The target was a PIN domain-containing protein from Chloroflexota.

Target sequence: MAQRSLRIFVDTSVIIAAVLSPSGGARQVFLLGEAGILHLIVGSNVLREADEVVRRKIPESLPLLAQLLTASHIETSRKPTEKESKTAQTHVLYLPDALVLAEAIATQPDWFITHDKEHFLNQRSNMQLSFAIGTPGDLILAIKANYRDS

Starting binder sequence: QEFFKDSSEKKKELIKKLKEFLAASGDRPELSRIILSAFKKLISKAKKKDLEKVFKAFQKVVKILFN

Predicted starting complex, target first:
């Protein structure tokens, strides 16, 4: 029985971590996307923010950012509806993070991956969303666990 | 020139190498099935000159998921 690829919404912190760390979990997730094992998705606000951060802080890494996004076949999500934006704001007060969460909700992913402890990881038990929230490492561990029972 | 036949035979040989590498990496039939399925697609579309790069990517994926 064929399984579809897990749909992974990637936030800005994970993209930046993938640029900065060639052996880290974020970079590994991008490699799994390149292989087609994972289906990676970002919102337009995530892309804009990632581009801005790299241009400002590590402009020499702009070619690597472009390479990671292209090679992973990353999909850009549609714009969230007003209802999806309002739903995100019930979970996240800080507006920039609420916009990213709204983009994730619009995607209907299996996972939202982030390194943001304050606004996402520490609050995830209070969010009743249809998808898992975790780090790239959490995702990789979950993939391994789901297929260890042979 | 035997491009299509050589390419098809090299792709079959590579798939055999992938299966042997997976078997040697551990008894993980579900992970092996998923990885093999993904890389069969990549190999099917790859040019002969890129097959070594595909195999290197395959080895990295196995290390991530089997480790």
């Amino acid at each position: 029985m064929a399984q579809r690829s897990l749909r992974i919404f990637v936030d800005t912190s994970v993209i930046i971590a993938a640029v900065l760390s060639p052996s880290g979990g974020a970079r590994q997730v991008f490699l799994l996307g390149e292989a087609g094992i994972l289906h990676l998705i970002v919102g337009s606000n995530v892309l804009r923010e990632a581009d801005e951060v790299v241009r400002r802080k590590i402009p020499e890494s702009l070619p690597l950012l472009a390479q990671l996004l292209t090679a992973s076949h990353i999909e850009t999500s549609r714009k969230p509806t007003e209802k999806e934006s309002k739903t995100a704001q019930t979970h996240v007060l800080y507006l920039p993070d609420a916009l990213v969460l709204a983009e994730a909700i619009a995607t209907q992913p299996d996972w939202f991956i982030t390194h943001d402890k304050e606004h996402f990881l520490n609050q995830r038990s209070n969010m009743q969303l249809s998808f898992a929230i975790g780090t790239p490492g959490d995702l990789i561990l979950a993939i391994k666990a789901n297929y260890r029972d042979s | 020139q035997e491009f299509f036949k050589d390419s098809s035979e090299k792709k079959k040989e590579l798939i055999k190498k992938l299966k042997e590498f997976l078997a040697a990496s551990g008894d993980r039939p579900e992970l092996s099935r998923i990885i093999l399925s993904a890389f069969k697609k990549l190999i099917s579309k790859a040019k002969k000159k890129d097959l070594e790069k595909v195999f290197k990517a395959f080895q990295k994926v196995v290390k991530i998921l089997f480790n």

Every structure and outcome described here came from computation, and none was measured in an experiment.

The first mutant was Leu31→Asp/Phe39→Tyr, both in the binder's second helix. Leu31 had rested against the target's Tyr147, and Phe39 against its Ala35. This mutant was predicted to bind far worse than the starting design, and it could not be placed reliably on the target. Both changes added polarity at hydrophobic contacts, where shedding water was probably costly.

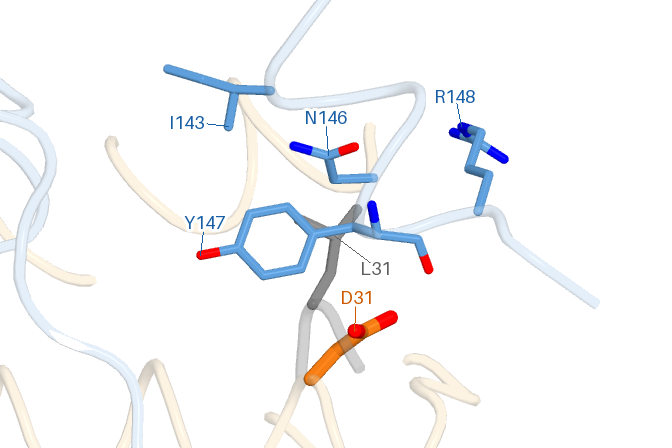
Leu31→Asp near the target's Tyr147 and Arg148, with the old side chain in gray, the new one in orange and target residues in blue. These views use one predicted model apiece and draw its polar contacts as dashes; the text counts only contacts that most of the models share.

Next came Glu30→Gln/Ile64→Tyr. Glu30, in helix 2, had lain against the target's Tyr147. Ile64, in helix 3, had packed on the target's Gln28 and made a backbone hydrogen bond to its Lys144. The pair badly underperformed the starting design in silico, with no trustworthy pose. A tyrosine ring may have fitted poorly in place of a compact aliphatic group, though either change could have been responsible.

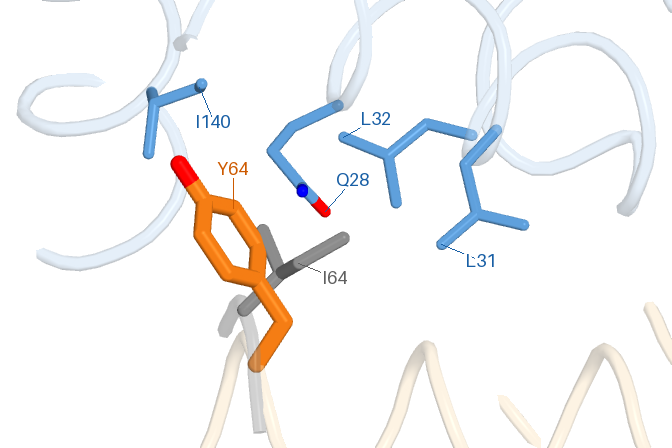
Ile64→Tyr with the target's Gln28, Leu31, Leu32 and Ile140.

In Arg33→Phe/Leu65→Met, the helix 2 arginine had only grazed the target's Met1 and Gln3, while Leu65, in helix 3, had sat on its Leu32. The result was a much poorer predicted binder than the start. Phe33 found no lasting partner, whereas Met65 kept the target's Leu32 and also reached Ile143. These contacts did not explain so large a loss.

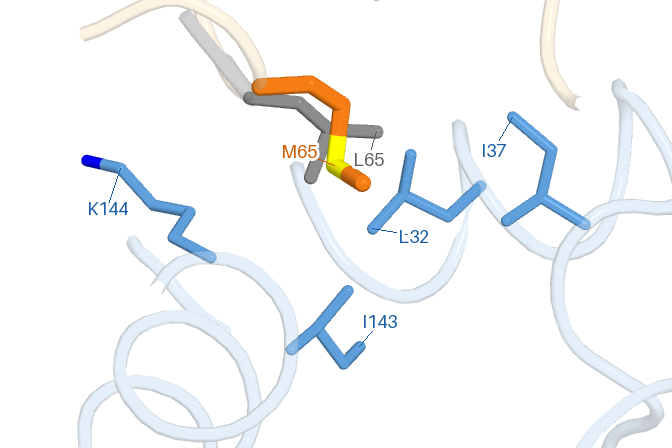
Leu65→Met with the target's Leu32, Ile37, Ile143 and Lys144.

Arg28→Glu/Val61→Met altered a loop residue that had brushed the target's Lys144 and Arg148, and a helix 3 residue that had packed on its Leu31 and Leu32. The mutant was expected to be a far weaker binder than the start. Its position on the target was uncertain. One possibility was that methionine was too long for the space under helix 3.

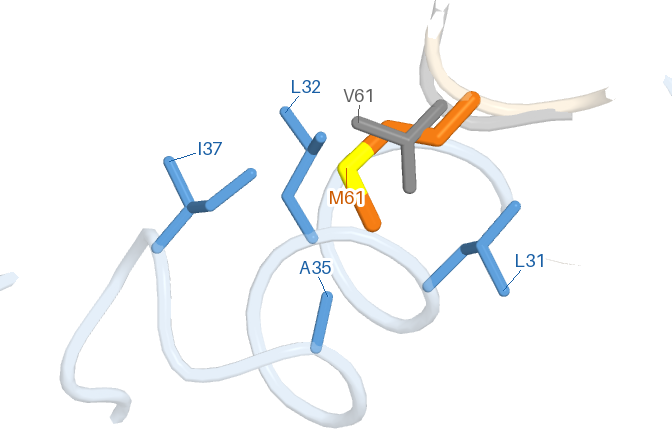
Val61→Met, overlaid on the earlier design's pose, with the target's Leu31, Leu32, Ala35 and Ile37.

Glu30→Leu/Ile64→Thr returned to the glutamate beside the target's Tyr147 and the isoleucine on its Gln28. Predicted binding fell far below that of the starting design, and no dependable complex emerged. Threonine is branched like isoleucine but smaller and more polar, so it may have covered the nearby hydrophobic surface poorly. The effect of Leu30 could not be separated out.

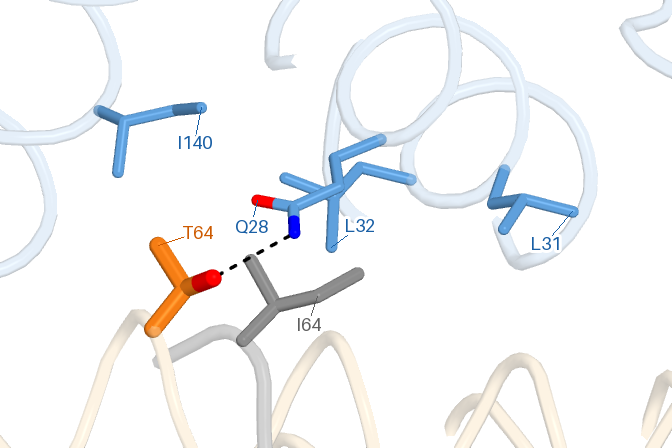
Ile64→Thr with the target's Gln28, Leu31, Leu32 and Ile140.

Arg28→Ala/Glu30→Lys replaced the loop arginine that skimmed the target's Lys144 and Arg148, along with the glutamate on its Tyr147. This mutant outperformed the starting design in silico and became the current lead, carrying both changes forward. Ala28 made no persistent contact, and Lys30 only brushed Tyr147, so added packing did not account for the gain. Removing an arginine near two positive target residues might have eased repulsion, although the new lysine brought a positive charge of its own.

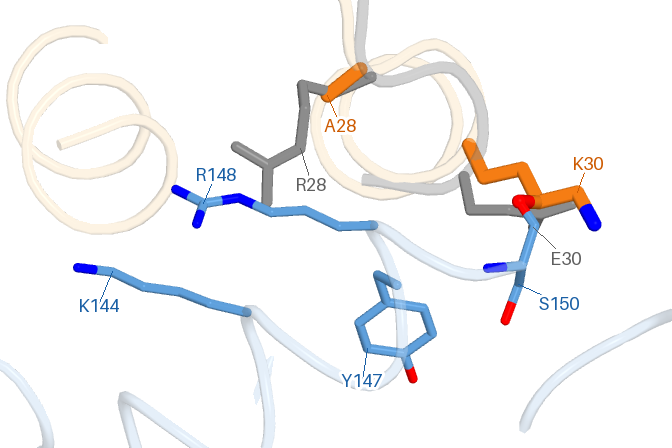
Glu30→Lys and Arg28→Ala with the target's Lys144, Tyr147 and Arg148.

On that background came Ile35→Leu/Phe58→Leu. The binder's Ile35, in helix 2, had lightly touched the target's Ile37, and Phe58, in helix 3, had lain on its Ala35. The mutant was a far poorer predicted binder than the current lead and had no well-defined pose. Both replacements were hydrophobic, which suggested that shape mattered, whether at the target surface or between the binder's own helices.

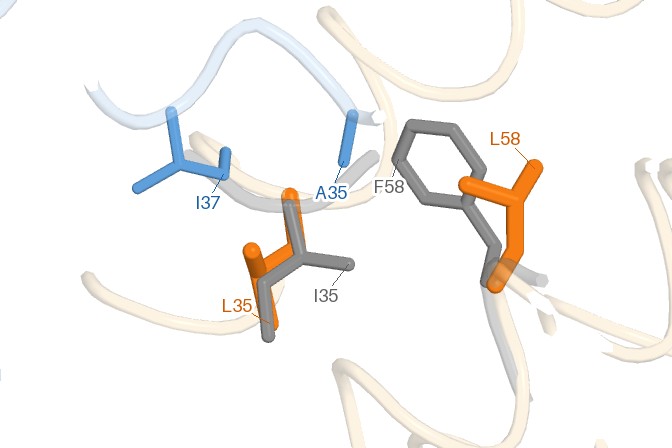
Phe58→Leu and Ile35→Leu with the target's Ala35 and Ile37.

Phe58→Tyr/Ile64→Lys changed the ring on the target's Ala35 and the isoleucine that now packed on its Gln28 and Leu31, with a backbone hydrogen bond to Lys144. It was predicted to bind much worse than the current lead, and the model could not settle on a complex. Lysine plausibly brought an unwelcome charge onto a hydrophobic patch, and tyrosine's extra hydroxyl may also have lacked room.

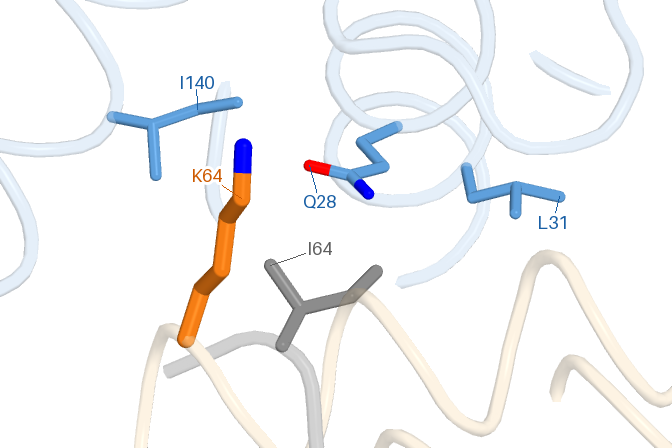
Ile64→Lys with the target's Gln28, Leu31 and Ile140.

Ser37→Asp/Val61→Ala paired a helix 2 serine that had no regular target contact with the valine on the target's Leu31 and Leu32. It performed about as well as the current lead in silico and was not kept. Asp37 stayed clear of the target, and Ala61 just grazed its Leu32, Ala35 and Ile37. However, the binder's Ala57, Ile64 and Leu65 gained packing on the target's Glu34, Leu32 and Ile37, respectively. These neighbors apparently made up for the smaller side chain.

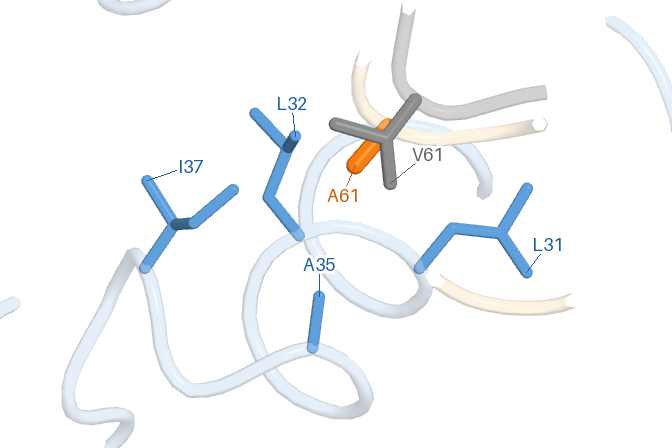
Val61→Ala with the target's Leu31, Leu32, Ala35 and Ile37.

Lys30→Glu/Leu65→Gln restored the original glutamate where lysine had brushed the target's Tyr147, and replaced the leucine on its Leu32. A much weaker binder than the current lead was expected, with no reliable placement. An amide was probably a poor partner for the target's leucine, though the charge reversal at position 30 could have contributed.

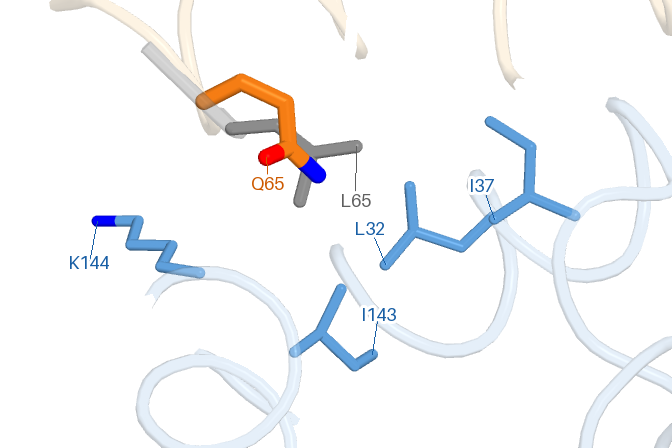
Leu65→Gln, overlaid on the earlier design's pose, with the target's Leu32, Ile37, Ile143 and Lys144.

Asp50→Glu/Phe66→Met involved two helix 3 residues. Asp50 had no stable contact with the target, and Phe66 had only skimmed its Arg148. Predicted binding was essentially unchanged, and the current lead stayed. Glu50 remained out of contact, while Met66 made a backbone hydrogen bond to Arg148. Such a bond need not depend on the side chain, which may be why the swap was tolerated.

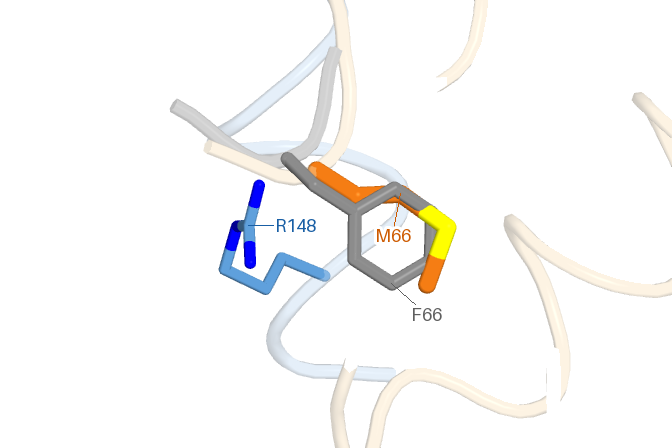
Phe66→Met with the target's Arg148.

Ile64→Tyr/Phe66→Ile again changed the isoleucine on the target's Gln28 and Leu31, this time with the phenylalanine at the edge of its Arg148. The mutant fell far short of the current lead in silico and yielded no convincing pose. Tyr64 had now accompanied a large loss with different partner changes, making it the likelier cause, although it was never tested alone.

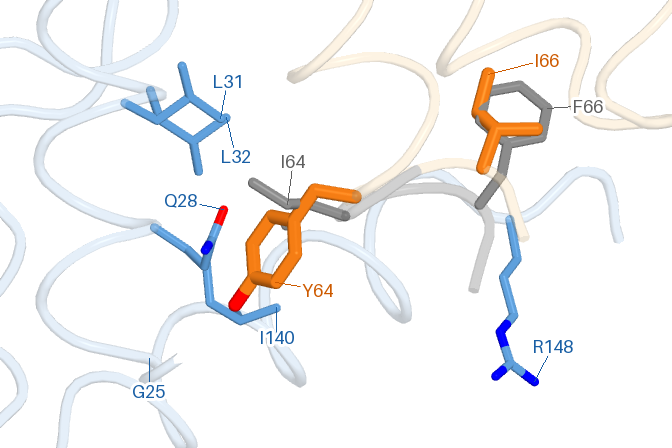
Ile64→Tyr and Phe66→Ile with the target's Gln28, Leu31, Leu32 and Arg148.

Lys5→Pro/Phe58→His combined a helix 1 lysine that made no sustained target contact with the phenylalanine on the target's Ala35. This was a better predicted binder, and it took over as the current lead with both changes. Pro5 remained off the interface. His58 still packed on Ala35 and added a hydrogen bond to its backbone, while the binder's Ala57 gained packing on the target's Glu34, and Val61 on Ala35. Histidine offers a flat ring with a hydrogen bond donor built in, a combination that neither leucine nor the longer tyrosine provides in the same place. That was the likelier source of the gain, though an indirect effect of proline remained possible.

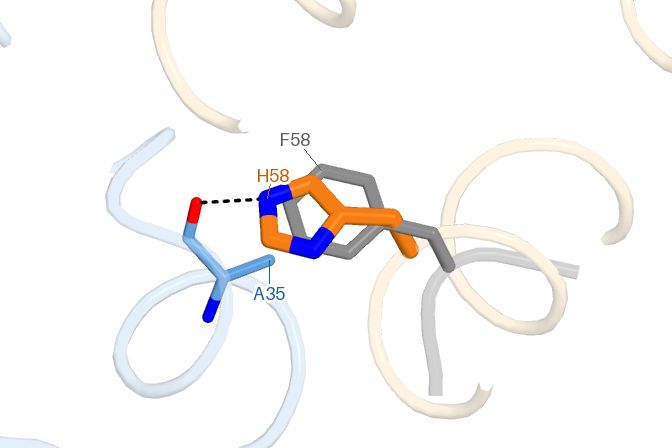
Phe58→His with the target's Ala35.

In Ala28→Gln/Leu65→Gln, the loop alanine had no regular partner, whereas Leu65 had packed on the target's Leu32 and made a backbone hydrogen bond to its Arg148. The mutant was predicted to bind far worse than the current lead. Gln28 gained no steady contact, and Gln65 lay against the target's Lys144 instead of Leu32. The binder's Val61 lost the target's Ala35, and Ile64 lost both its packing on Leu31 and its bond to Lys144. Removing the leucine seemed to have loosened this whole stretch of helix 3.

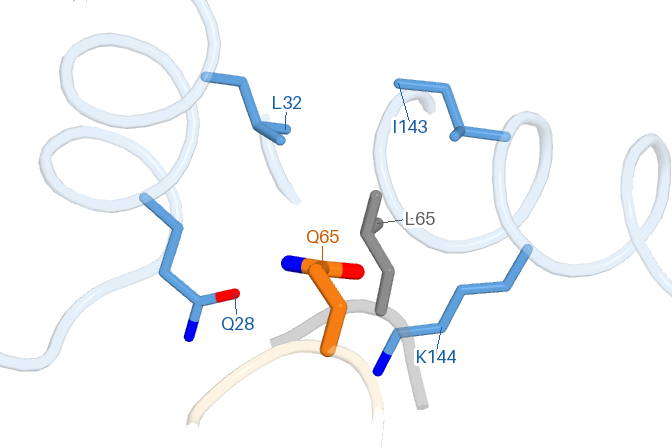
Leu65→Gln with the target's Gln28, Leu32, Ile143 and Lys144.

Ile34→Leu/Val61→Ala changed a helix 2 isoleucine on the target's Tyr147 and the valine now resting on its Leu32 and Ala35. Expected to be a stronger binder, this mutant became the current lead, with both changes retained. Leu34 bridged the target's Tyr147 and Ile37. Ala61 made only light contacts, while the binder's Ile64 again gained the target's Leu32, and Leu65 its Ile37. Alanine may have let helix 3 settle closer. Since it had brought no net gain alongside Asp37, leucine's different reach plausibly helped, but the backgrounds differed and neither change was isolated.

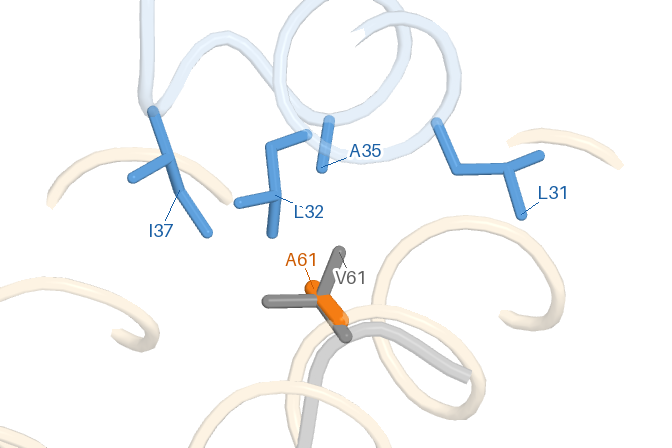
Val61→Ala with the target's Leu31, Leu32, Ala35 and Ile37.

Phe21→Tyr/Ala57→Leu altered a helix 1 residue with no lasting target contact and the helix 3 alanine on the target's Glu34. The mutant roughly matched the current lead in silico and was not adopted. Tyr21 stayed off the interface, while Leu57 spread over the target's Leu31, Glu34 and Ala35. The binder's Ala38 also picked up the target's Gly36, and Ile64 its Ile140. Position 57 appeared to have room to spare, but the contacts did not explain why extra packing brought no benefit.

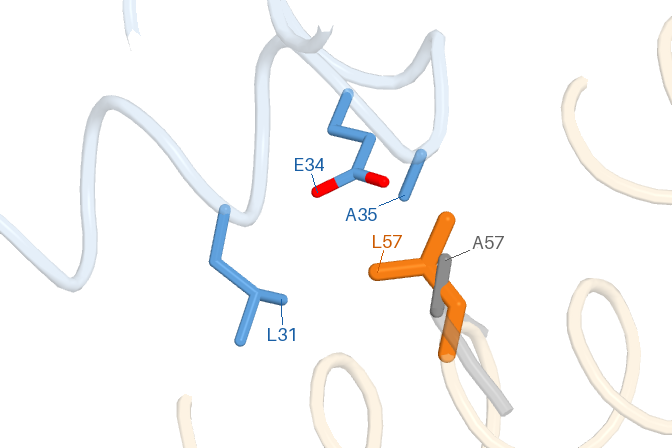
Ala57→Leu with the target's Leu31, Glu34 and Ala35.

Lys60→Ser/Ala61→Leu changed adjacent helix 3 residues. Lys60 had grazed the target's Leu31, and Ala61 its Leu32, Ala35 and Ile37. The result was a much poorer predicted binder than the current lead, with no credible pose. As with methionine earlier, a large side chain at position 61 may have propped the helix away from the target, although losing Lys60 could also have mattered.

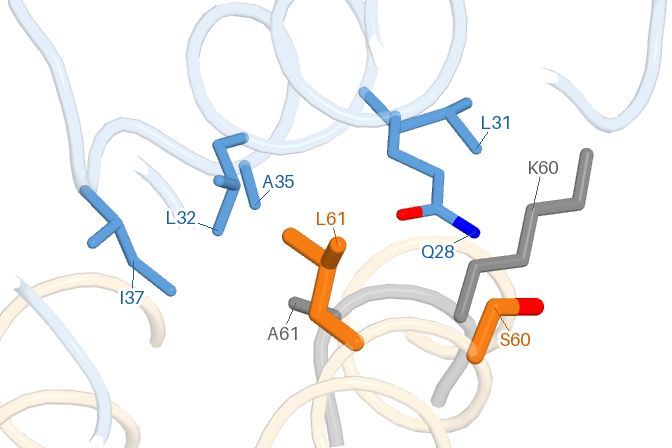
Ala61→Leu and Lys60→Ser with the target's Gln28, Leu31, Leu32, Ala35 and Ile37.

The best design overall therefore carried Lys5→Pro/Arg28→Ala/Glu30→Lys/Ile34→Leu/Phe58→His/Val61→Ala. It was predicted to bind far better than the start, and its interface was modelled with confidence.

Final binder sequence: QEFFPDSSEKKKELIKKLKEFLAASGDAPKLSRLILSAFKKLISKAKKKDLEKVFKAHQKAVKILFN

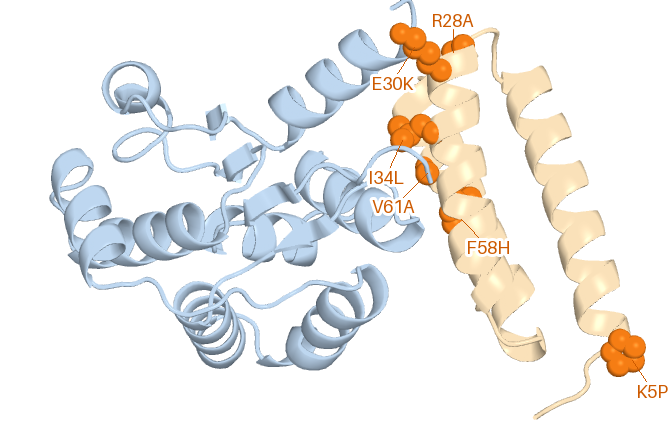
The final complex, with the target in pale blue, the binder in pale orange and the side chains that differ from the start as orange spheres.

Because the changes came in pairs, the lessons for single positions remained inferences. The predictions favored hydrophobic coverage of the target's Leu31, Leu32, Ala35 and Ile37. On binder helix 3, that meant Ile64 and Leu65, a small residue at 61, and a histidine at 58 that both packed on Ala35 and bonded to its backbone. On helix 2, Lys30, Leu31 and Leu34 lay against the target's Tyr147, while Leu34, Ile35 and Ala38 covered its Ile37 and Leu42 met its Ala35. Binder residues 64 to 67 added backbone hydrogen bonds to the target's Lys144 and Arg148, and the favored loop had alanine at 28.

The predictions disfavored mutants with long side chains at binder position 61, added polarity at 31 and 39, leucine or tyrosine at 58, or any of the replacements tried at 64 and 65, even the hydrophobic methionine. Leucine at 57 and methionine at 66 were tolerated without a predicted gain. On this target, a close fit with a well-placed hydrogen bond appeared to count for more than added bulk.